Mutating a minibinder against the exodeoxyribonuclease VII small subunit

The target is the exodeoxyribonuclease VII small subunit from an Omnitrophica bacterium.

Target sequence: MSDEIKYREAVEQLDEIIAQIENDDIDVDELGQRVKEAVNLLRLCKAKIDKAELEVKQVVEDLAKEHKENG

Starting binder sequence: ESSSSFSPPSPLSRVQDALISAKENAIFRIFSRALRLYRRLREKGSDSYEIAYLAILEIAEENGADYDAVLEIIENEDESPEEAAERILELIRQ

Predicted starting complex, target first:
Amino acid sequence: MSDEIKYREAVEQLDEIIAQIENDDIDVDELGQRVKEAVNLLRLCKAKIDKAELEVKQVVEDLAKEHKENG
Amino acid sequence: ESSSSFSPPSPLSRVQDALISAKENAIFRIFSRALRLYRRLREKGSDSYEIAYLAILEIAEENGADYDAVLEIIENEDESPEEAAERILELIRQ
């Protein structure tokens, strides 16, 4: 379920946490947990970038092979 | 265009270039936010800055950036988070 949040949504959630820190809207007792959540969002974003890059590189390689084989 | 076979960009090549640019923009956005998070936590005196600091190093190394070079960028607070993120992106491009 939560594994399906989009890159854009993860960035928006990250921005919300940063803004809350800047505005002192987070209790000091909860700050550590909110920072851990922000770091997990960073990792999620990185993973989504890597997955997208890999998938597109594979498609491009497959299309290039089809072009060579038809020649 | 009458000259069709001399090196014009193919549709496939244009897709590849657009994706490289999109990836670089996405990575820049991650690092600028991570650096902004780190600096805000430093400004507030929160020990949690260490978590943000380590995340920046981890993500940059996973992208092939040199650890010591990234460390120097993170610790140089004379630059904006965006300027620092661009420097990390340049390390990843290598």

All structures and binding effects here are model predictions, so experiments might show something different.

The first mutant changes binder Ile51 to Arg and leaves predicted affinity about as it is. On the binder's second helix, isoleucine rests against target Lys36 and Val39, whereas arginine meets Val35 and Lys36. Its long hydrocarbon stem may substitute for the lost nonpolar surface. The starting design remains the running best.

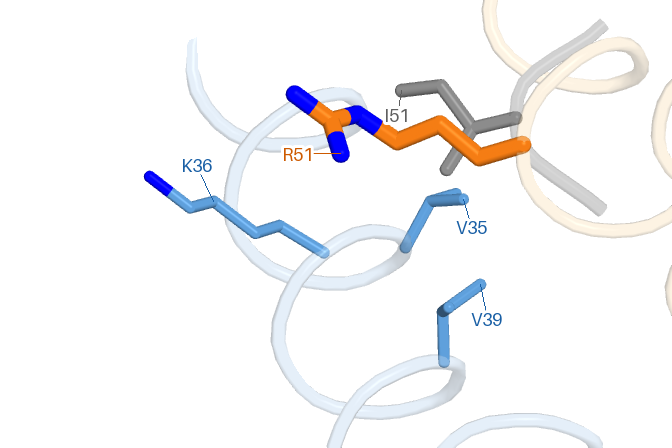
Ile51 to Arg beside target Val35, Lys36 and Val39, with the old side chain gray, the new one orange and target residues blue. Only one of the repeated predictions is pictured each time, with dashes for its possible hydrogen bonds; a bond that most other predictions lack is treated as absent in the text.

Leu37 to Val, on the first helix, is expected to leave the binder less able to bind. Leucine only grazes target Ile18, Ile21 and Ala38, and valine settles against both isoleucines, so local contacts do not explain the loss. The cost may lie elsewhere, as binder Ile30 parts from target Ile49 and binder Arg40 moves its salt bridge from target Glu22 to Asp24. Leucine stays.

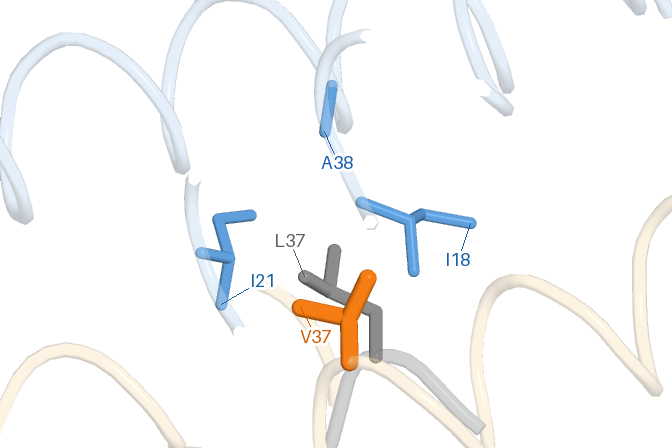
Leu37 to Val beside target Ile18, Ile21 and Ala38.

A mutant combining Gln16 to Leu, Ile30 to Phe and Ala52 to Leu underperforms the running best in predicted binding. Binder residue 16 moves from target Val60 to Glu53 and Lys57, residue 30 leaves target Cys45, Lys46 and Ile49 for Val39 and Leu42, and Leu52 meets target Val35. The whole binder shifts, perhaps to accommodate the added bulk, and the set is dropped.

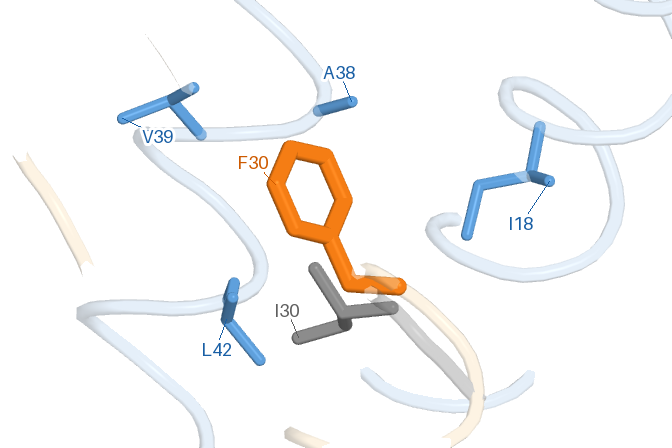
Ile30 to Phe near target Val39 and Leu42, with the old binder laid onto the new pose.

For Ser48 to Asp, on the second helix, the prediction is no real difference. Aspartate keeps serine's contact with target Val35 and adds a hydrogen bond to the backbone of Gly32. Binder Arg40 loses its salt bridge to target Glu22, however, which may offset the gain. Serine is retained.

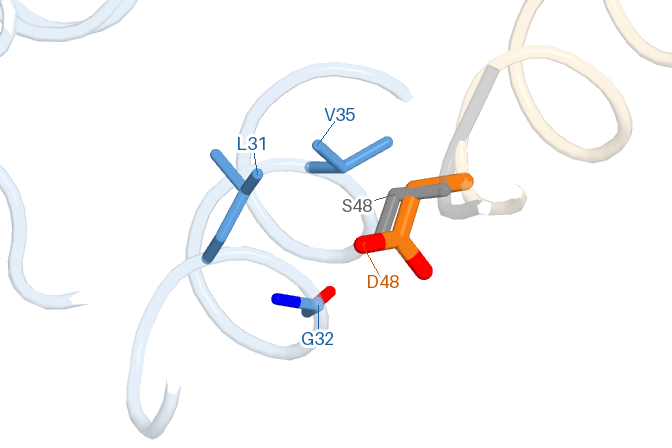
Ser48 to Asp beside target Leu31, Gly32 and Val35.

With Ala26 to Trp, the modelled grip on the target is tighter than before. This first-helix position keeps its backbone hydrogen bond to target Tyr7 and its contact with Ile49, while the broad indole ring also lies against Tyr7 and Ala52. Binder Val15 now reaches target Val60 as well. Extra buried surface plausibly helps in this setting, and the mutant becomes the running best.

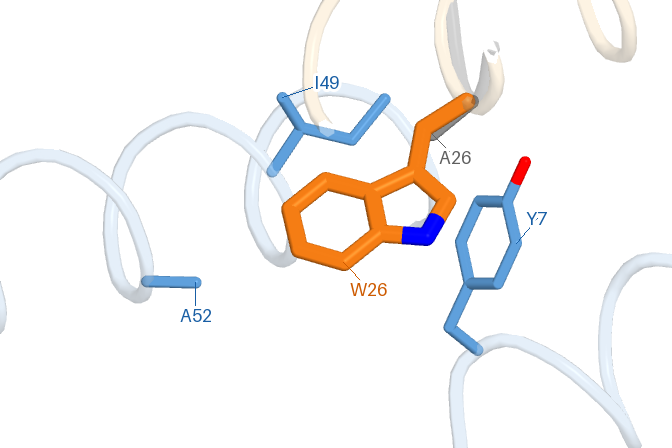
Ala26 to Trp beside target Tyr7, Ile49 and Ala52.

Once Leu41 to Phe is introduced, the predicted interaction weakens sharply. Leucine, late in the first helix, nestles among target Ile21, Leu31 and Val35. The mutant cannot be placed reliably on the target, so its contacts are unknown, but a rigid ring may fit this aliphatic cluster poorly. Leucine stays.

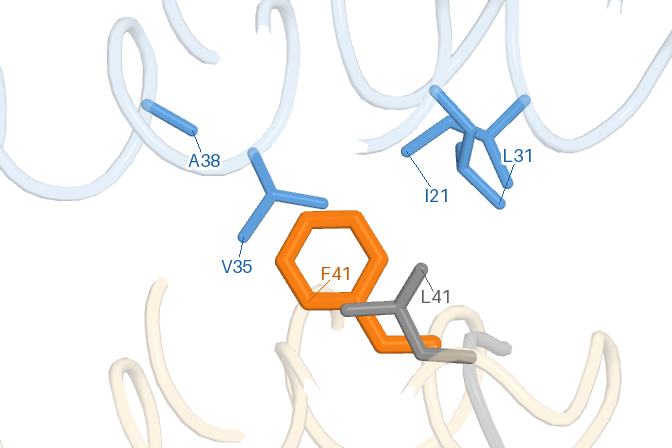
Leu41 to Phe with target Ile21, Leu31, Val35 and Ala38.

Together, Ile30 to Leu, Arg36 to Lys and Glu62 to Val greatly weaken predicted affinity. Binder Leu30 keeps target Cys45 and Lys46 but exchanges Tyr7 for Leu42. Binder Lys36 touches target Ile18 in place of the salt bridge to Glu22, and binder Val62 gives up the bridge to target Lys46 without finding another partner. Lost charge pairing is a possible cause, though no mutation is isolated. None is kept.

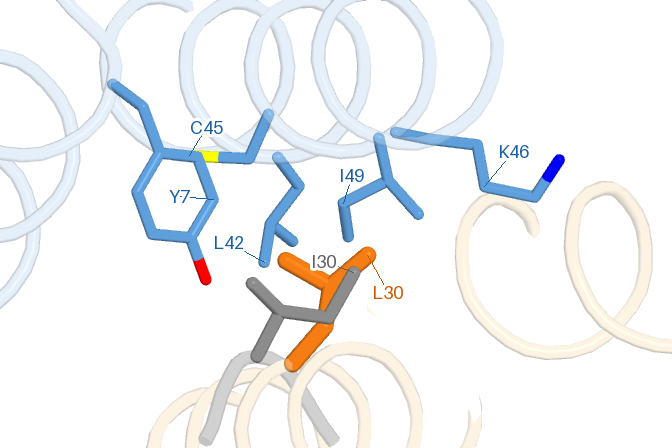
Ile30 to Leu among target Tyr7, Leu42, Cys45 and Lys46.

Trp26 to Leu, Ala34 to Leu and Arg40 to Lys are jointly expected to leave the binder about as able to bind. In a shifted pose, binder Leu26 only skims the target and loses the hydrogen bond to its Tyr7, while residue 34 leaves target Leu42. Binder Lys40 replaces the salt bridge to target Glu22 with one to Asp24 and a hydrogen bond to the Glu22 backbone. New contacts may balance those lost, and the running best stands.

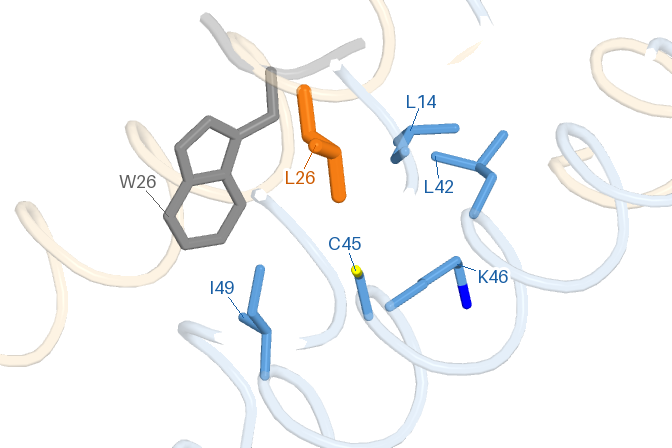
Trp26 to Leu near target Leu14, Leu42, Cys45 and Ile49, with the old binder laid onto the new pose.

With Arg36 to His, Ala55 to Tyr and Glu62 to Leu, computed binding falls far below the running best. Binder residues 36 and 62 lose their salt bridges to target Glu22 and Lys46, respectively. On the second helix, Tyr55 reaches target Ile18 and Ala38 where alanine met Val39, and binder Leu62 leans on target Leu42 and Arg43. The new packing apparently fails to compensate, or itself crowds the interface, and the set is discarded.

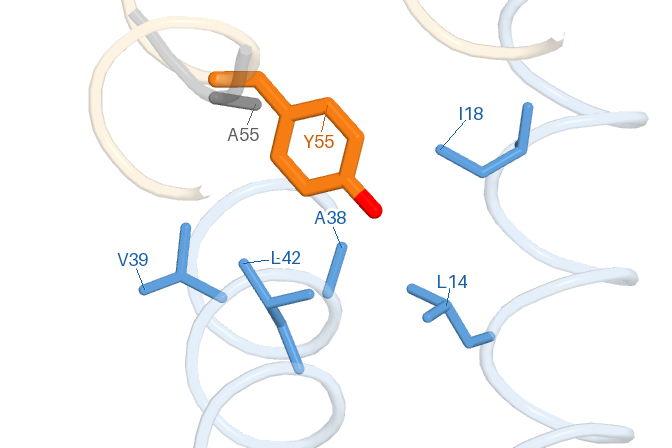
Ala55 to Tyr near target Ile18, Ala38 and Val39, with the old binder laid onto the new pose.

For Ile51 to Lys, the prediction is worse binding, so isoleucine stays. Lysine touches target Val35 but gives up Lys36 and Val39. Positive charge alone is a poor explanation, because arginine is tolerated here in the starting design. Arginine's retained contact with target Lys36 may make the difference.

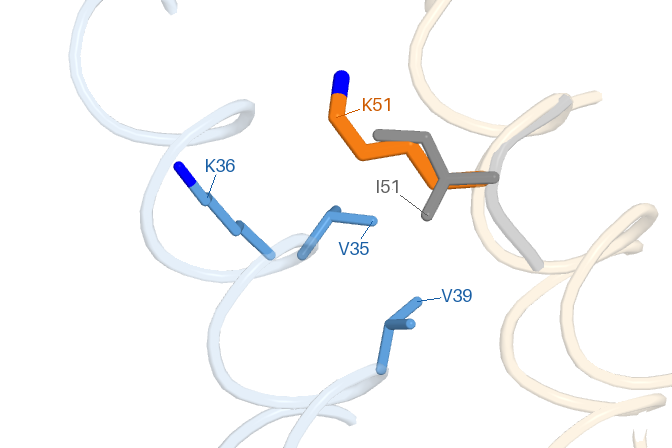
Ile51 to Lys beside target Val35, Lys36 and Val39.

The mutant carrying Ile30 to Leu, Ile51 to Trp and Glu62 to Arg has a far looser modelled grip. Binder Leu30 again trades target Tyr7 for Leu42, and binder Trp51 trades target Val39 for Val35. Arginine at 62 reverses the charge that pairs with target Lys46 and finds no lasting contact. Binder Trp26 also loses its hydrogen bond to target Tyr7. These effects cannot be separated, and the set is dropped.

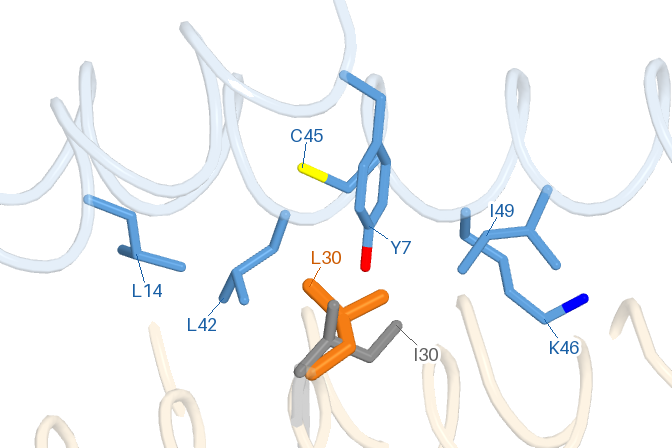
Ile30 to Leu among target Tyr7, Leu14, Leu42, Cys45, Lys46 and Ile49.

Leu41 to Arg severely weakens predicted affinity and is not kept. No dependable bound arrangement emerges. Target Ile21, Leu31 and Val35, which surround the leucine, have nonpolar side chains that would probably offer little in return for stripping water from a charged group.

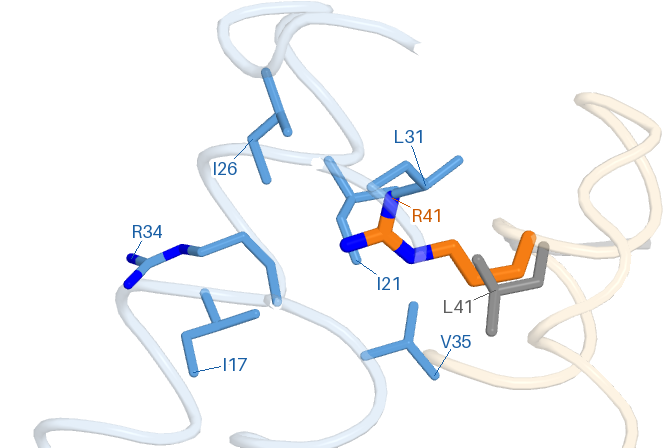
Leu41 to Arg near target Ile21, Leu31 and Val35, with the mutant laid onto the earlier design's pose.

Ile59 to Met is expected to leave the binder about equally able to bind. The flexible methionine, on the second helix, keeps the contact with target Lys46 and also reaches Leu42. An added contact need not bring a gain, and isoleucine is retained.

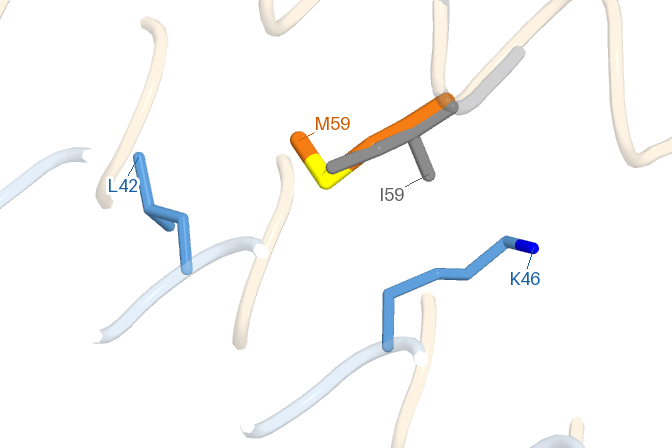
Ile59 to Met beside target Leu42 and Lys46.

A mutant with Pro11 to Gln, Ile27 to Leu and Glu62 to Gln outperforms the running best in predicted binding. Binder residue 11 has no stable target contact in either form, and residue 27 touches target Ile49 in both. Binder Gln62 holds target Lys46 by a hydrogen bond instead of a salt bridge, and Pro8, in a binder loop, gains contact with target His67. These modest changes do not reveal which mutation helps. All three join Trp26 in the new running best.

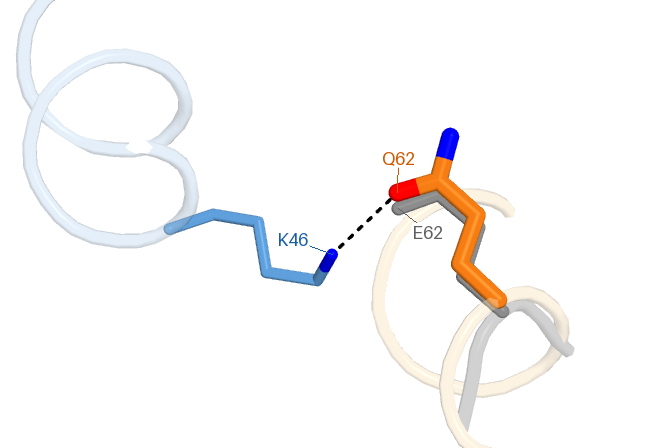
Glu62 to Gln beside target Lys46.

Once Leu41 to Trp is introduced, the computed interaction weakens greatly. Tryptophan keeps target Val35 but loses Ile21 and Leu31, and a new contact between binder Leu37 and target Ala38 does not rescue it. Alongside phenylalanine and arginine, this suggests a site that selects for leucine's size and shape as well as its hydrophobicity. Leucine stays.

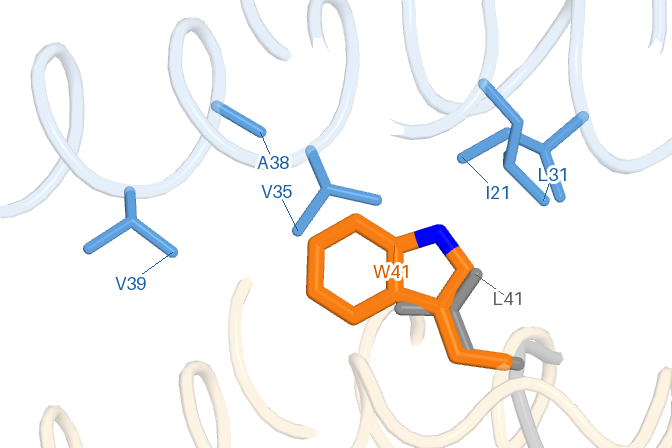
Leu41 to Trp among target Ile21, Leu31, Val35 and Ala38.

Ser5 to Ala, Lys44 to Glu and Glu58 to Ser together weaken predicted affinity. Binder residue 5, in a loop, has no regular partner either way. Binder Lys44 touches target Ile21 and pairs with Asp24, whereas glutamate brings a like charge near that aspartate. Serine at 58 forfeits the salt bridge to target Arg43. Poorer charge matching is a likely cause, although binder Leu41 also slips off target Ile21. The set is dropped.

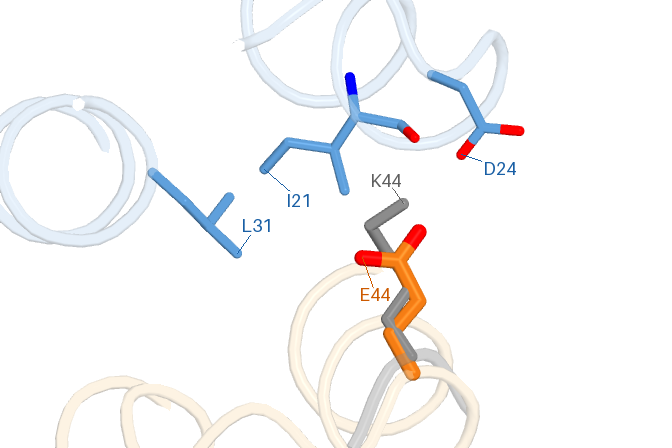
Lys44 to Glu beside target Ile21, Asp24 and Leu31.

With Trp26 to Phe, Leu27 to Phe and Glu58 to Arg, the modelled grip is much looser than before. Binder Phe26 keeps target Tyr7 and Ile49 but misses Ala52, while binder Phe27 touches target Lys46 as well as Ile49. Arginine at 58 turns the salt bridge with target Arg43 into a meeting of positive charges. Repulsion plausibly contributes, but the rings may share the blame, and none of the three is kept.

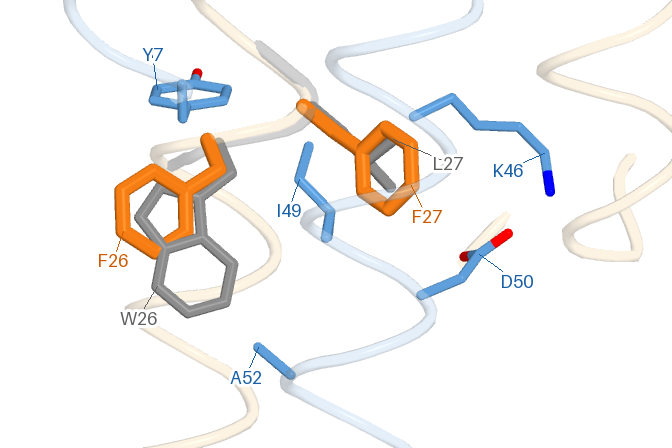
Trp26 to Phe and Leu27 to Phe near target Tyr7, Lys46, Ile49 and Ala52.

For Trp26 to Ala, the prediction is little difference. Alanine loses target Ala52 but preserves the backbone hydrogen bond to Tyr7 and contacts with Tyr7 and Ile49. The ring that helps the starting design thus seems dispensable in this later sequence, for reasons the contacts leave unclear. The running best keeps tryptophan.

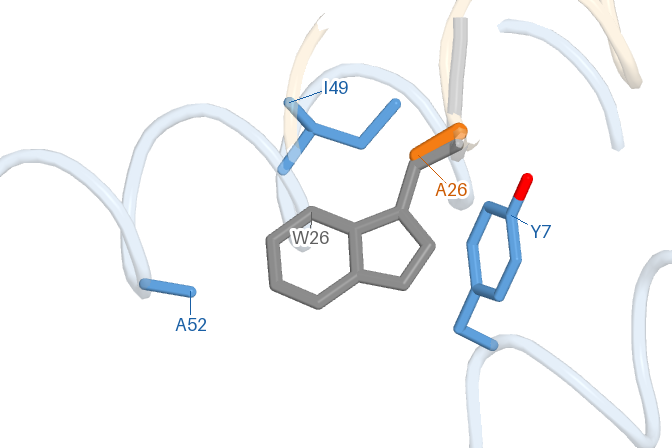
Trp26 to Ala beside target Tyr7, Ile49 and Ala52.

The Leu19 to Ala mutant roughly parallels the running best in predicted binding. Leucine, on the first helix, spans target Glu53, Val56 and Lys57, while alanine reaches only Val56. Binder Val15 also loses target Val60. These lost contacts appear to contribute little, but with no gain to carry forward, leucine stays.

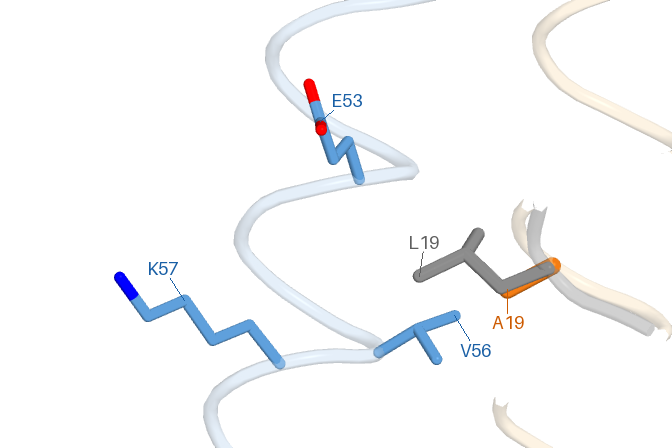
Leu19 to Ala beside target Glu53, Val56 and Lys57.

The best design overall carries Pro11 to Gln, Ala26 to Trp, Ile27 to Leu and Glu62 to Gln. It is predicted to bind far better than the starting design, with a confidently modelled interface.

Final binder sequence: ESSSSFSPPSQLSRVQDALISAKENWLFRIFSRALRLYRRLREKGSDSYEIAYLAILEIAEQNGADYDAVLEIIENEDESPEEAAERILELIRQ

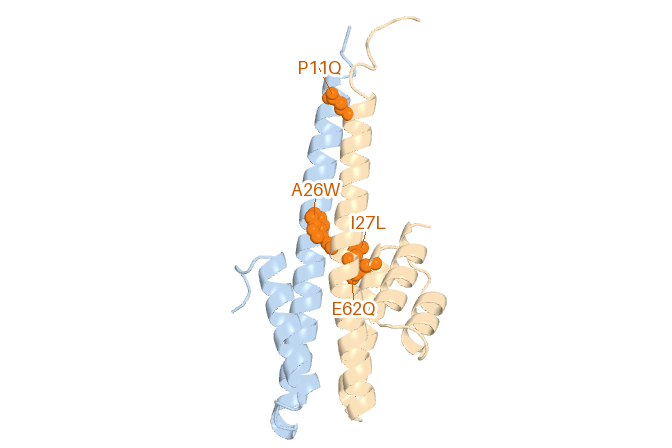
The final complex, with the target pale blue, the binder pale orange and side chains that differ from the start as orange spheres.

Against this target, the predictions favor two helices presenting a closely fitted nonpolar face. The clearest requirement is leucine at binder position 41, against target Ile21, Leu31 and Val35. Leucine is also preferred to valine at 37, and isoleucine to lysine at 51. Binder Ile30 and Ala55 seem worth preserving, although their replacements are tested only alongside other mutations. Tryptophan at 26, beside target Tyr7 and Ile49, can help depending on the surrounding sequence, while binder positions 19, 48 and 59 tolerate the substitutions tried.

Around that face, the predictions favor complementary polar partners: binder Arg36 for target Glu22, binder Lys44 for target Asp24, binder Glu58 for target Arg43, and a hydrogen bond acceptor such as binder Gln62 for target Lys46. That evidence also comes from combined mutations. They disfavor aromatic or positively charged replacements at binder position 41, like charges facing across the interface, and extra bulk gained at the expense of these polar pairs.